Reading the interface of a minibinder against a SiaC family protein

The starting design is a helical minibinder of 63 residues that rests its first and third helices on a largely helical face of its target, a SiaC family regulatory phosphoprotein domain-containing protein from Crocinitomicaceae.

Target sequence: MNEFKTDGTPKTPSISGEVENGQISIKGICIPEDARNFFLPFRDWLLEFTEYTSNKINVEVDLEYFNTSTSNILLDVFKHLHRTAQSKEVSITWVYEEDDVDMKEVGEDYQIMVGDIIELKSKSILN

Starting design: SNRERRAFLIRQLLPMLYRFKDDDPEIVEEIREAIRRLEESGNEEDIDAAFELYLRLRREARR

In silico complex, binder last:
């Protein structure tokens, strides 16, 4: 199956999915006008990839900001990954800037909603 | 579990009744309805809708 890639814009994240190593990345700012339509190609790809792969699946979410309509899309993605984790090795890393208390707390809220499959990771802004 | 998610969301939404009581009666009614659905049914749709409401109101409360 093919890899997934979309380039970021000022309003939408970059998204990549590497089939050979199971590395999936969502990075940037996510305020699309139509979140469901923006994410549909990625969700279709993810559904196929999680069925296809025999590798570990590692998902990194590194969003500086996202709008409310994106929140349920992310929840659906995380629930799918949690179900996949019953039969495959899956990890989700929620990345937040070390001084971004709000994004850290949102990550903690997703941990409660989905489970321990989500790990929090701070990043420094001084690099 | 749904039980843990319901408990979490009710615990977050209850204080928001106080925070928004003077702002907009429709927001207060939204919160009350979300809590009622969580307590009565608490199915996946009610939980997901309450989570979206919680995240929206959390941002509003920070202003």
């Amino acid at each position: 199956m093919n890899e997934f890639k979309t380039d970021g814009t000022p309003k939408t994240p970059s998204i990549s999915g590497e089939v050979e190593n199971g590395q999936i990345s969502i990075k940037g700012i996510c305020i699309p006008e139509d979140a469901r339509n923006f994410f549909l190609p990625f969700r279709d790809w993810l559904l196929e990839f999680t069925e296809y792969t025999s590798n570990k699946i590692n998902v990194e979410v590194d969003l500086e900001y996202f709008n409310t309509s994106t929140s349920n899309i992310l929840l659906d993605v995380f629930k799918h990954l949690h179900r996949t984790a019953q039969s495959k090795e899956v990890s989700i890393t929620w990345v937040y800037e070390e001084d971004d208390v709000d994004m850290k707390e949102v990550g903690e809220d997703y941990q409660i909603m989905v489970g321990d499959i989500i790990e929090l990771k701070s990043k420094s802004i001084l690099n | 579990s749904n039980r843990e998610r319901r408990a979490f969301l009710i615990r977050q939404l209850l204080p928001m009744l106080y925070r928004f009581k003077d702002d907009d009666p429709e927001i207060v009614e939204e919160i009350r309805e979300a809590i009622r659905r969580l307590e009565e049914s608490g199915n996946e749709e009610d939980i997901d809708a309450a989570f979206e409401l919680y995240l929206r109101l959390r941002r509003e409360a920070r202003r």

Nothing here is measured: the structures are computed, and each effect on binding is a model's judgment of the interface. Positions up to 63 refer to the binder, and higher ones to the target.

In the middle of helix 3, binder F51 lies against target L75, D109, Y110 and M113, while E52 and Y54 hydrogen-bond to target N72 and D109, respectively. Salt bridges flank this center: E44 and D48 pair with target K79, R58 with target D102 and E105, and R62 with target D102. From helix 1, R5 and L9 meet target M113, and F8 covers target D109 and I112. Each candidate is built from, and compared with, the best design so far, called the reference.

What does E52D/L55F do in the middle of helix 3?

Prediction: The effect is negative. In the reference, E52 hydrogen-bonds to target N72, and L55 grazes target S71, D109 and Y110. The candidate cannot be placed reliably, so its contacts are unknown. Aspartate may be too short or phenylalanine too bulky, but the changes cannot be judged separately.

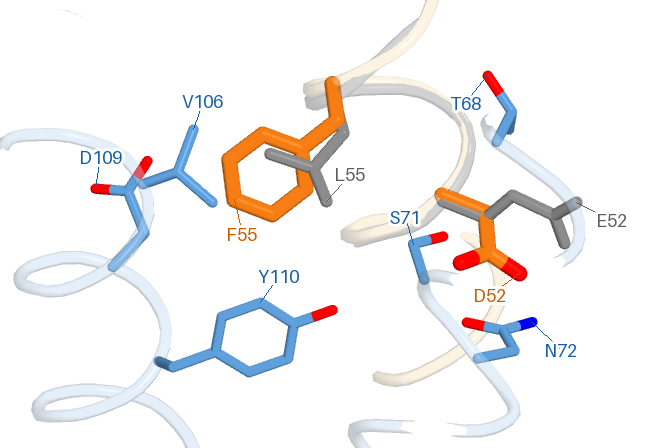
E52D/L55F is laid onto the earlier pose near target S71, N72 and Y110, with old side chains gray, new ones orange and target residues blue. The close-ups each come from a single predicted structure, whose polar contacts are dashed; the text goes by what most predictions agree on, which may be fewer bonds.

How does R11G, in helix 1, fare?

Prediction: The effect is positive, and this candidate becomes the reference. Neither arginine nor glycine keeps a contact with the target, so the contacts do not explain the gain.

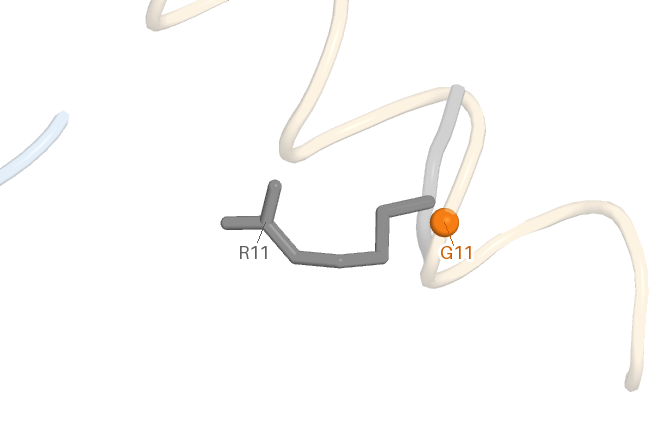
R11G is shown with no target residue close enough to draw.

What follows from the charge reversal R59D, late in helix 3?

Prediction: It has a negative effect. R59 donates a hydrogen bond to the backbone of target F66, in a loop, whereas aspartate only brushes target Y65. The shorter, acidic side chain probably lacks both the reach and the donor groups this loop calls for.

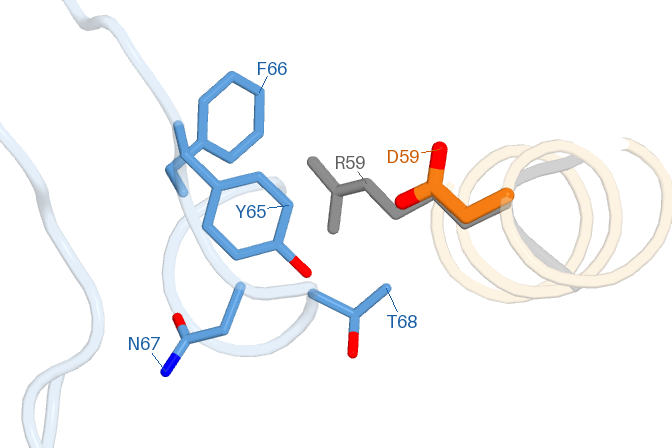
R59D appears beside target Y65, F66, N67 and T68.

What happens when F51Y adds a hydroxyl to the central ring?

Prediction: The effect is strongly negative. F51 fits among target L75, D109, Y110 and M113, but the tyrosine version finds no dependable placement. A plausible reason is that this largely nonpolar site offers the hydroxyl too little room or no suitable partner.

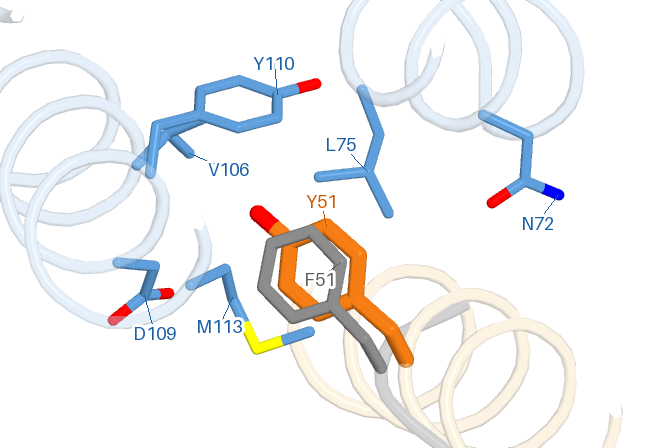
F51Y is shown among target L75, D109, Y110 and M113.

How does the neighboring change E52L compare?

Prediction: A strongly positive effect makes this the reference, now carrying R11G/E52L. Glutamate lies against target T68 and N72 and hydrogen-bonds to the latter. Leucine gives up that bond and settles against target S71, N72 and L75. It probably extends the nonpolar patch around binder F51 while avoiding the cost of stripping water from a charge.

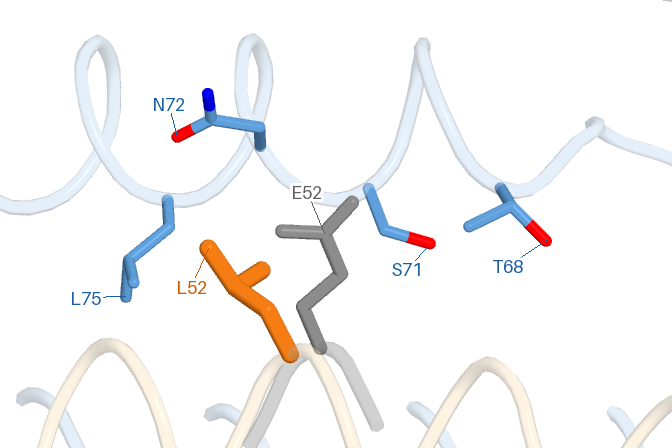
E52L faces target T68, S71, N72 and L75.

With L52 in place, what does L55F do alone?

Prediction: It comes out strongly negative. L55 now rests on target Y110, while phenylalanine meets target F66, S71 and V106 instead. Binder I47 gains target M113, but F8 loses target D109, L9 loses M113 and L52 loses S71. The larger ring seems to make its contacts at the expense of the surrounding fit.

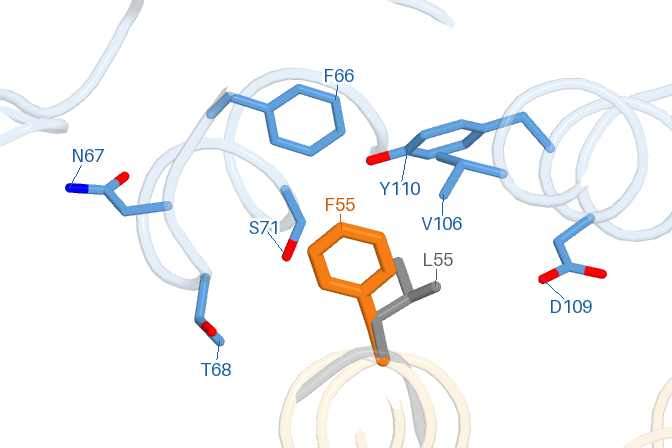
L55F is drawn with target residues including F66, S71, V106 and Y110.

What if F51R puts a charge at the center?

Prediction: The effect is strongly negative. The binder takes a different pose, in which arginine retains target M113 but loses L75, D109 and Y110. Although target D109 is acidic, no salt bridge from R51 appears. A flexible, charged chain is probably a poor substitute for a flat hydrophobic ring.

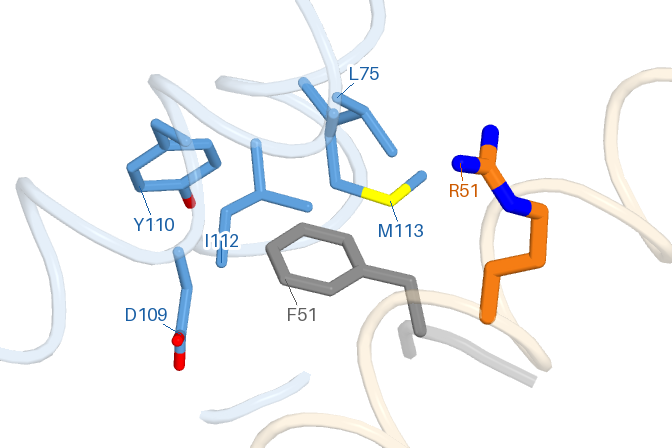
F51R is shown with target L75, D109, Y110, I112 and M113.

What is the effect of R5Y, near the start of helix 1?

Prediction: Strongly negative. R5 lies along target M113 and hydrogen-bonds to its backbone. With tyrosine, the binder's position is uncertain. A rigid ring may fit this edge badly, though there are no new contacts to confirm it.

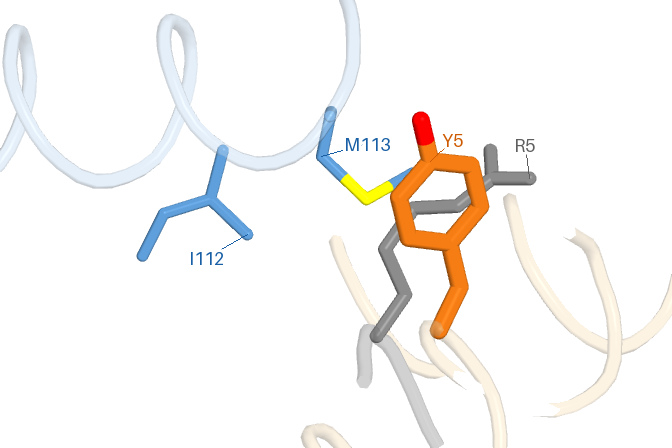
R5Y appears near target I112 and M113.

How do the hydrophobic swaps F8L/L52I fare?

Prediction: Together they have a strongly negative effect. F8 spans target D109, I112 and M113, while leucine reaches only I112. Isoleucine at 52 keeps target S71 and N72 but misses L75. Elsewhere, binder L9 loses target M113 and Y54 loses its hold on D109, although I47 gains M113 and L55 gains V106. Reduced size at 8, altered branching at 52, or both may loosen the fit.

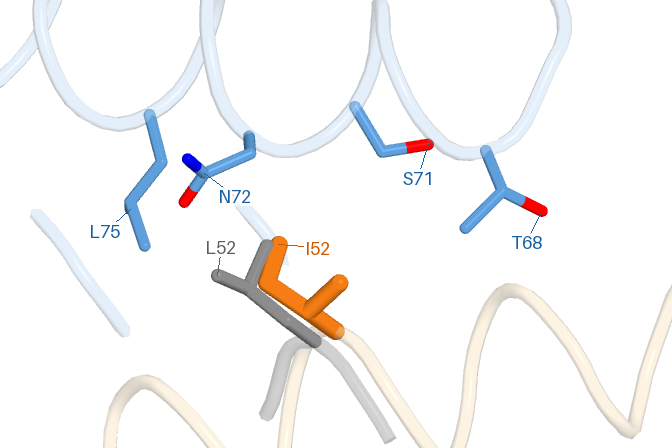
L52I is shown beside target T68, S71, N72 and L75.

What does E44L/F51V do to helix 3's side of the interface?

Prediction: The effect is strongly negative. No trustworthy pose emerges. Leucine cannot reproduce the salt bridge from E44 to target K79, and valine is probably too small to span target L75, D109, Y110 and M113 as F51 does. Either loss could be responsible.

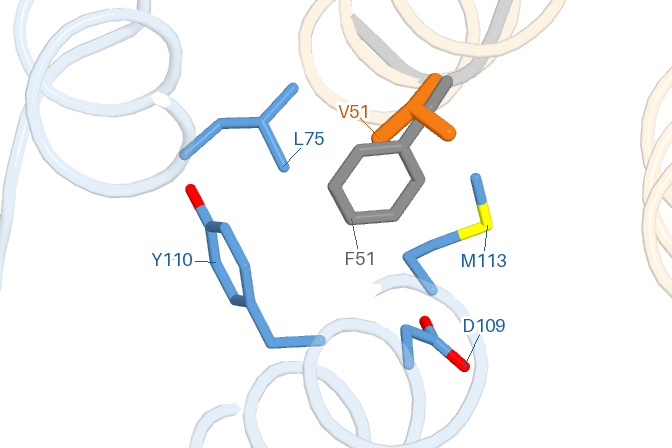
F51V is laid onto the earlier pose near target L75, D109, Y110 and M113.

What about the smaller side chains of F51S/R58A?

Prediction: This pair is strongly negative. The binder shifts its pose, serine retains only target M113 from the ring's contacts, and alanine gives up the salt bridges to target D102 and E105. Lost nonpolar burial and lost charge pairing may both contribute.

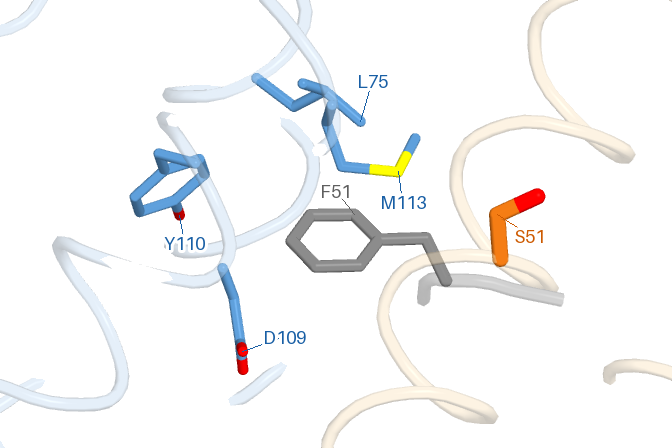
F51S is drawn with target L75, D109, Y110 and M113.

How does R5K/L52F compare with the reference?

Prediction: Its effect is strongly negative. Lysine preserves arginine's contacts with target M113, including the backbone hydrogen bond. Phenylalanine keeps target N72 and L75 but loses S71, and binder I47 replaces L9 against target M113. This suggests a poorer fit for a ring at 52, but neither change is isolated.

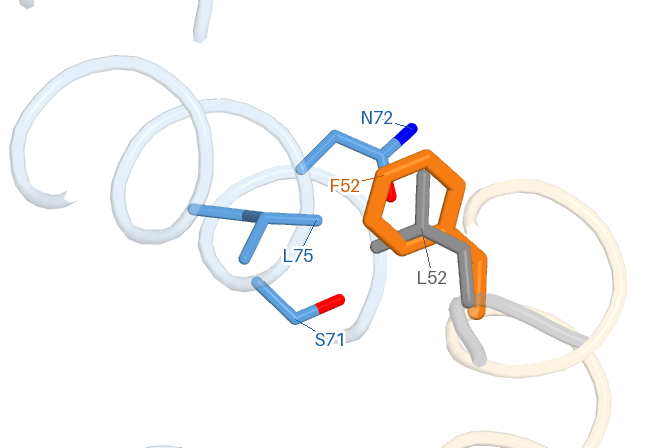
L52F faces target S71, N72 and L75.

What comes of R5L/I47V, which alters helices 1 and 3?

Prediction: The effect is negative. L5 lies against target I112 and M113 but cannot make arginine's hydrogen bond. V47 sits against target M113, which I47 only skims, while binder L9 loses that contact. The new packing apparently fails to repay the losses.

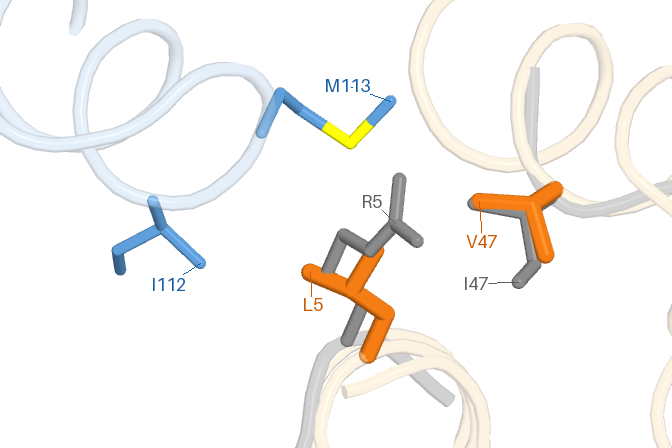
R5L/I47V is shown around target I112 and M113.

What do Q12K/E33A, in helices 1 and 2, do together?

Prediction: Their effect is positive, and both join the reference. Neither position has a lasting target contact before or after, so the contacts leave the result unexplained. A more positive net charge might suit the acidic target patch, or alanine might steady its helix.

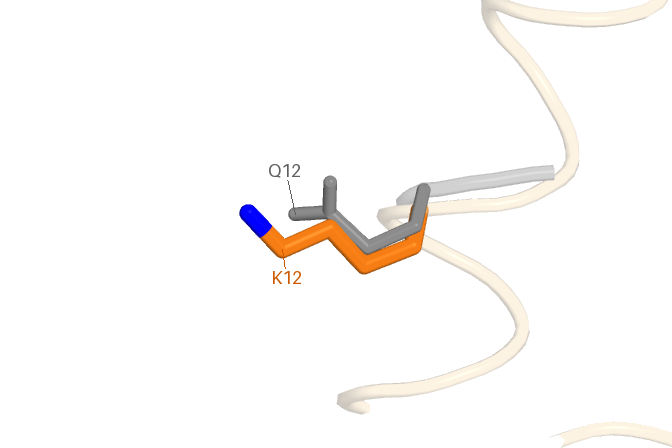
Q12K is shown with no target residue near enough to draw.

What happens when R58N substitutes a neutral, polar side chain?

Prediction: A negative effect results. R58 forms salt bridges with target D102 and E105, whereas asparagine scarcely reaches E105. Neighboring binder R59 also loses its packing against target F66 and its hydrogen bond to S71. Length and positive charge at 58 probably help seat this end of helix 3.

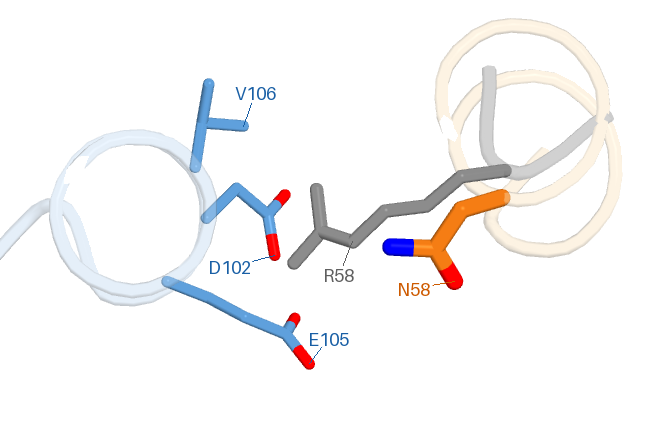
R58N appears beside target D102, E105 and V106.

How does R5L/L9V, within helix 1, fare?

Prediction: The effect is positive, and both changes are carried forward. L5 rests on target I112 in place of arginine's contacts with M113, and V9 only grazes M113. Elsewhere, binder K12 gains a salt bridge to target D109, I47 meets M113 and R58 meets V106. Since R5L also occurs in an unfavorable pair, the gain likely depends on its surroundings, perhaps a small settling that brings K12 into reach.

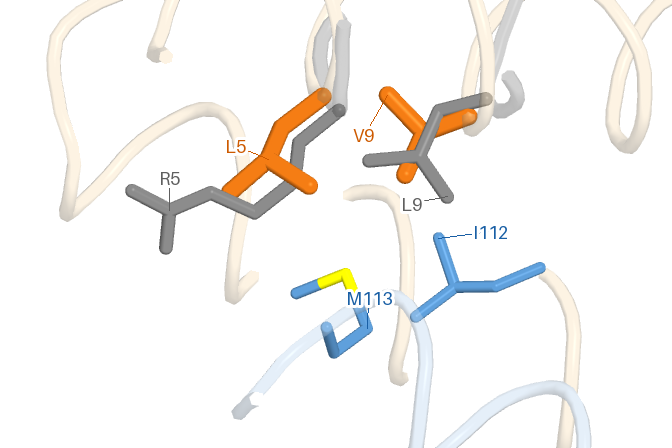
R5L/L9V is drawn next to target I112 and M113.

On this reference, what does L55F do?

Prediction: The effect is again strongly negative. This time phenylalanine keeps target Y110 and adds S71 and V106. However, binder Y54 loses its hydrogen bond and packing with target D109, and R58 loses its hydrogen bond to the D102 backbone. Extra bulk at 55 again appears to disturb other contacts.

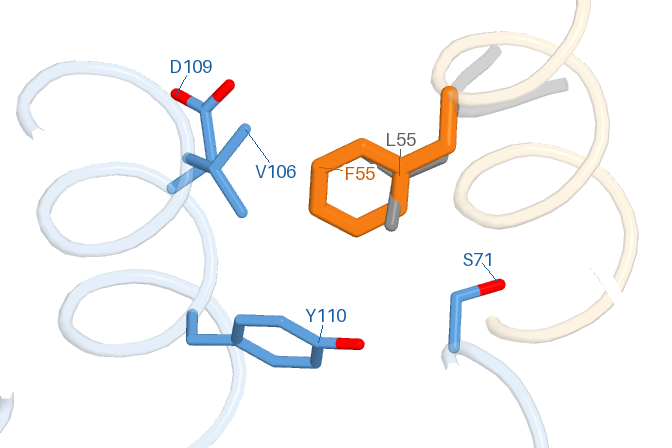
L55F is shown among target S71, V106, D109 and Y110.

What follows from R32E, a charge reversal in helix 2?

Prediction: The effect is about neutral, and the reference stays. Neither side chain engages the target steadily, although binder R58 loses its hydrogen bond to the target D102 backbone. The result argues against net charge alone explaining the earlier surface changes.

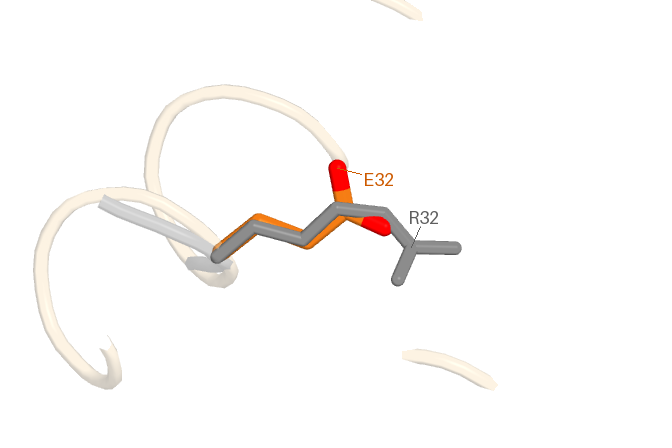
R32E is shown with no target residue within drawing range.

The best design overall carries R5L/L9V/R11G/Q12K/E33A/E52L. Relative to the start, the predicted effect on binding is strongly positive, and the interface is modelled with confidence.

Final design: SNRELRAFVIGKLLPMLYRFKDDDPEIVEEIRAAIRRLEESGNEEDIDAAFLLYLRLRREARR

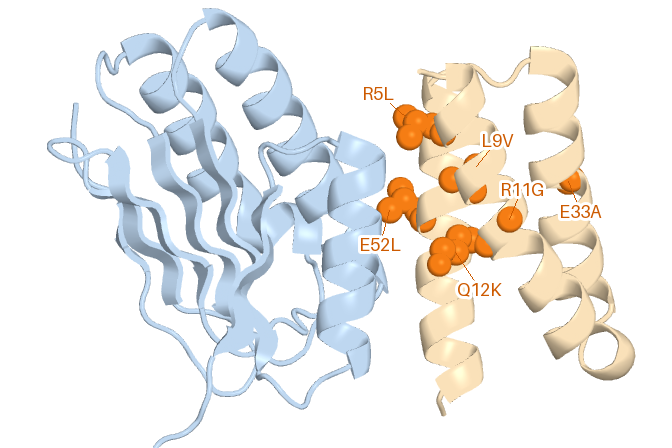
The whole final complex shows the target in pale blue, the binder in pale orange and the side chains that differ from the start as orange spheres.

For this target, the predictions favor a closely fitted nonpolar center on binder helix 3: phenylalanine at 51 against target L75, D109, Y110 and M113, leucine at 52 against S71, N72 and L75, and leucine at 55 against Y110. Helix 1 borders it with F8 across target D109, I112 and M113, and with L5 on I112 when paired with V9.

Around that center, they favor long, positive side chains: R58 for target D102 and E105, and R59 for the F66 backbone. The best model also pairs binder E44 and D48 with target K79, K12 and Y54 with target D109, and R62 with target D102, though none of these is tested alone.

The predictions disfavor a hydroxyl or charge at 51, an aromatic ring at 55, and short neutral or acidic replacements for the arginines at 58 and 59. Tyrosine at 5 also fares badly. Paired changes give less direct warnings against shrinking 8 or 51 and against isoleucine or phenylalanine at 52. At the center, the right shape appears to matter as much as hydrophobicity.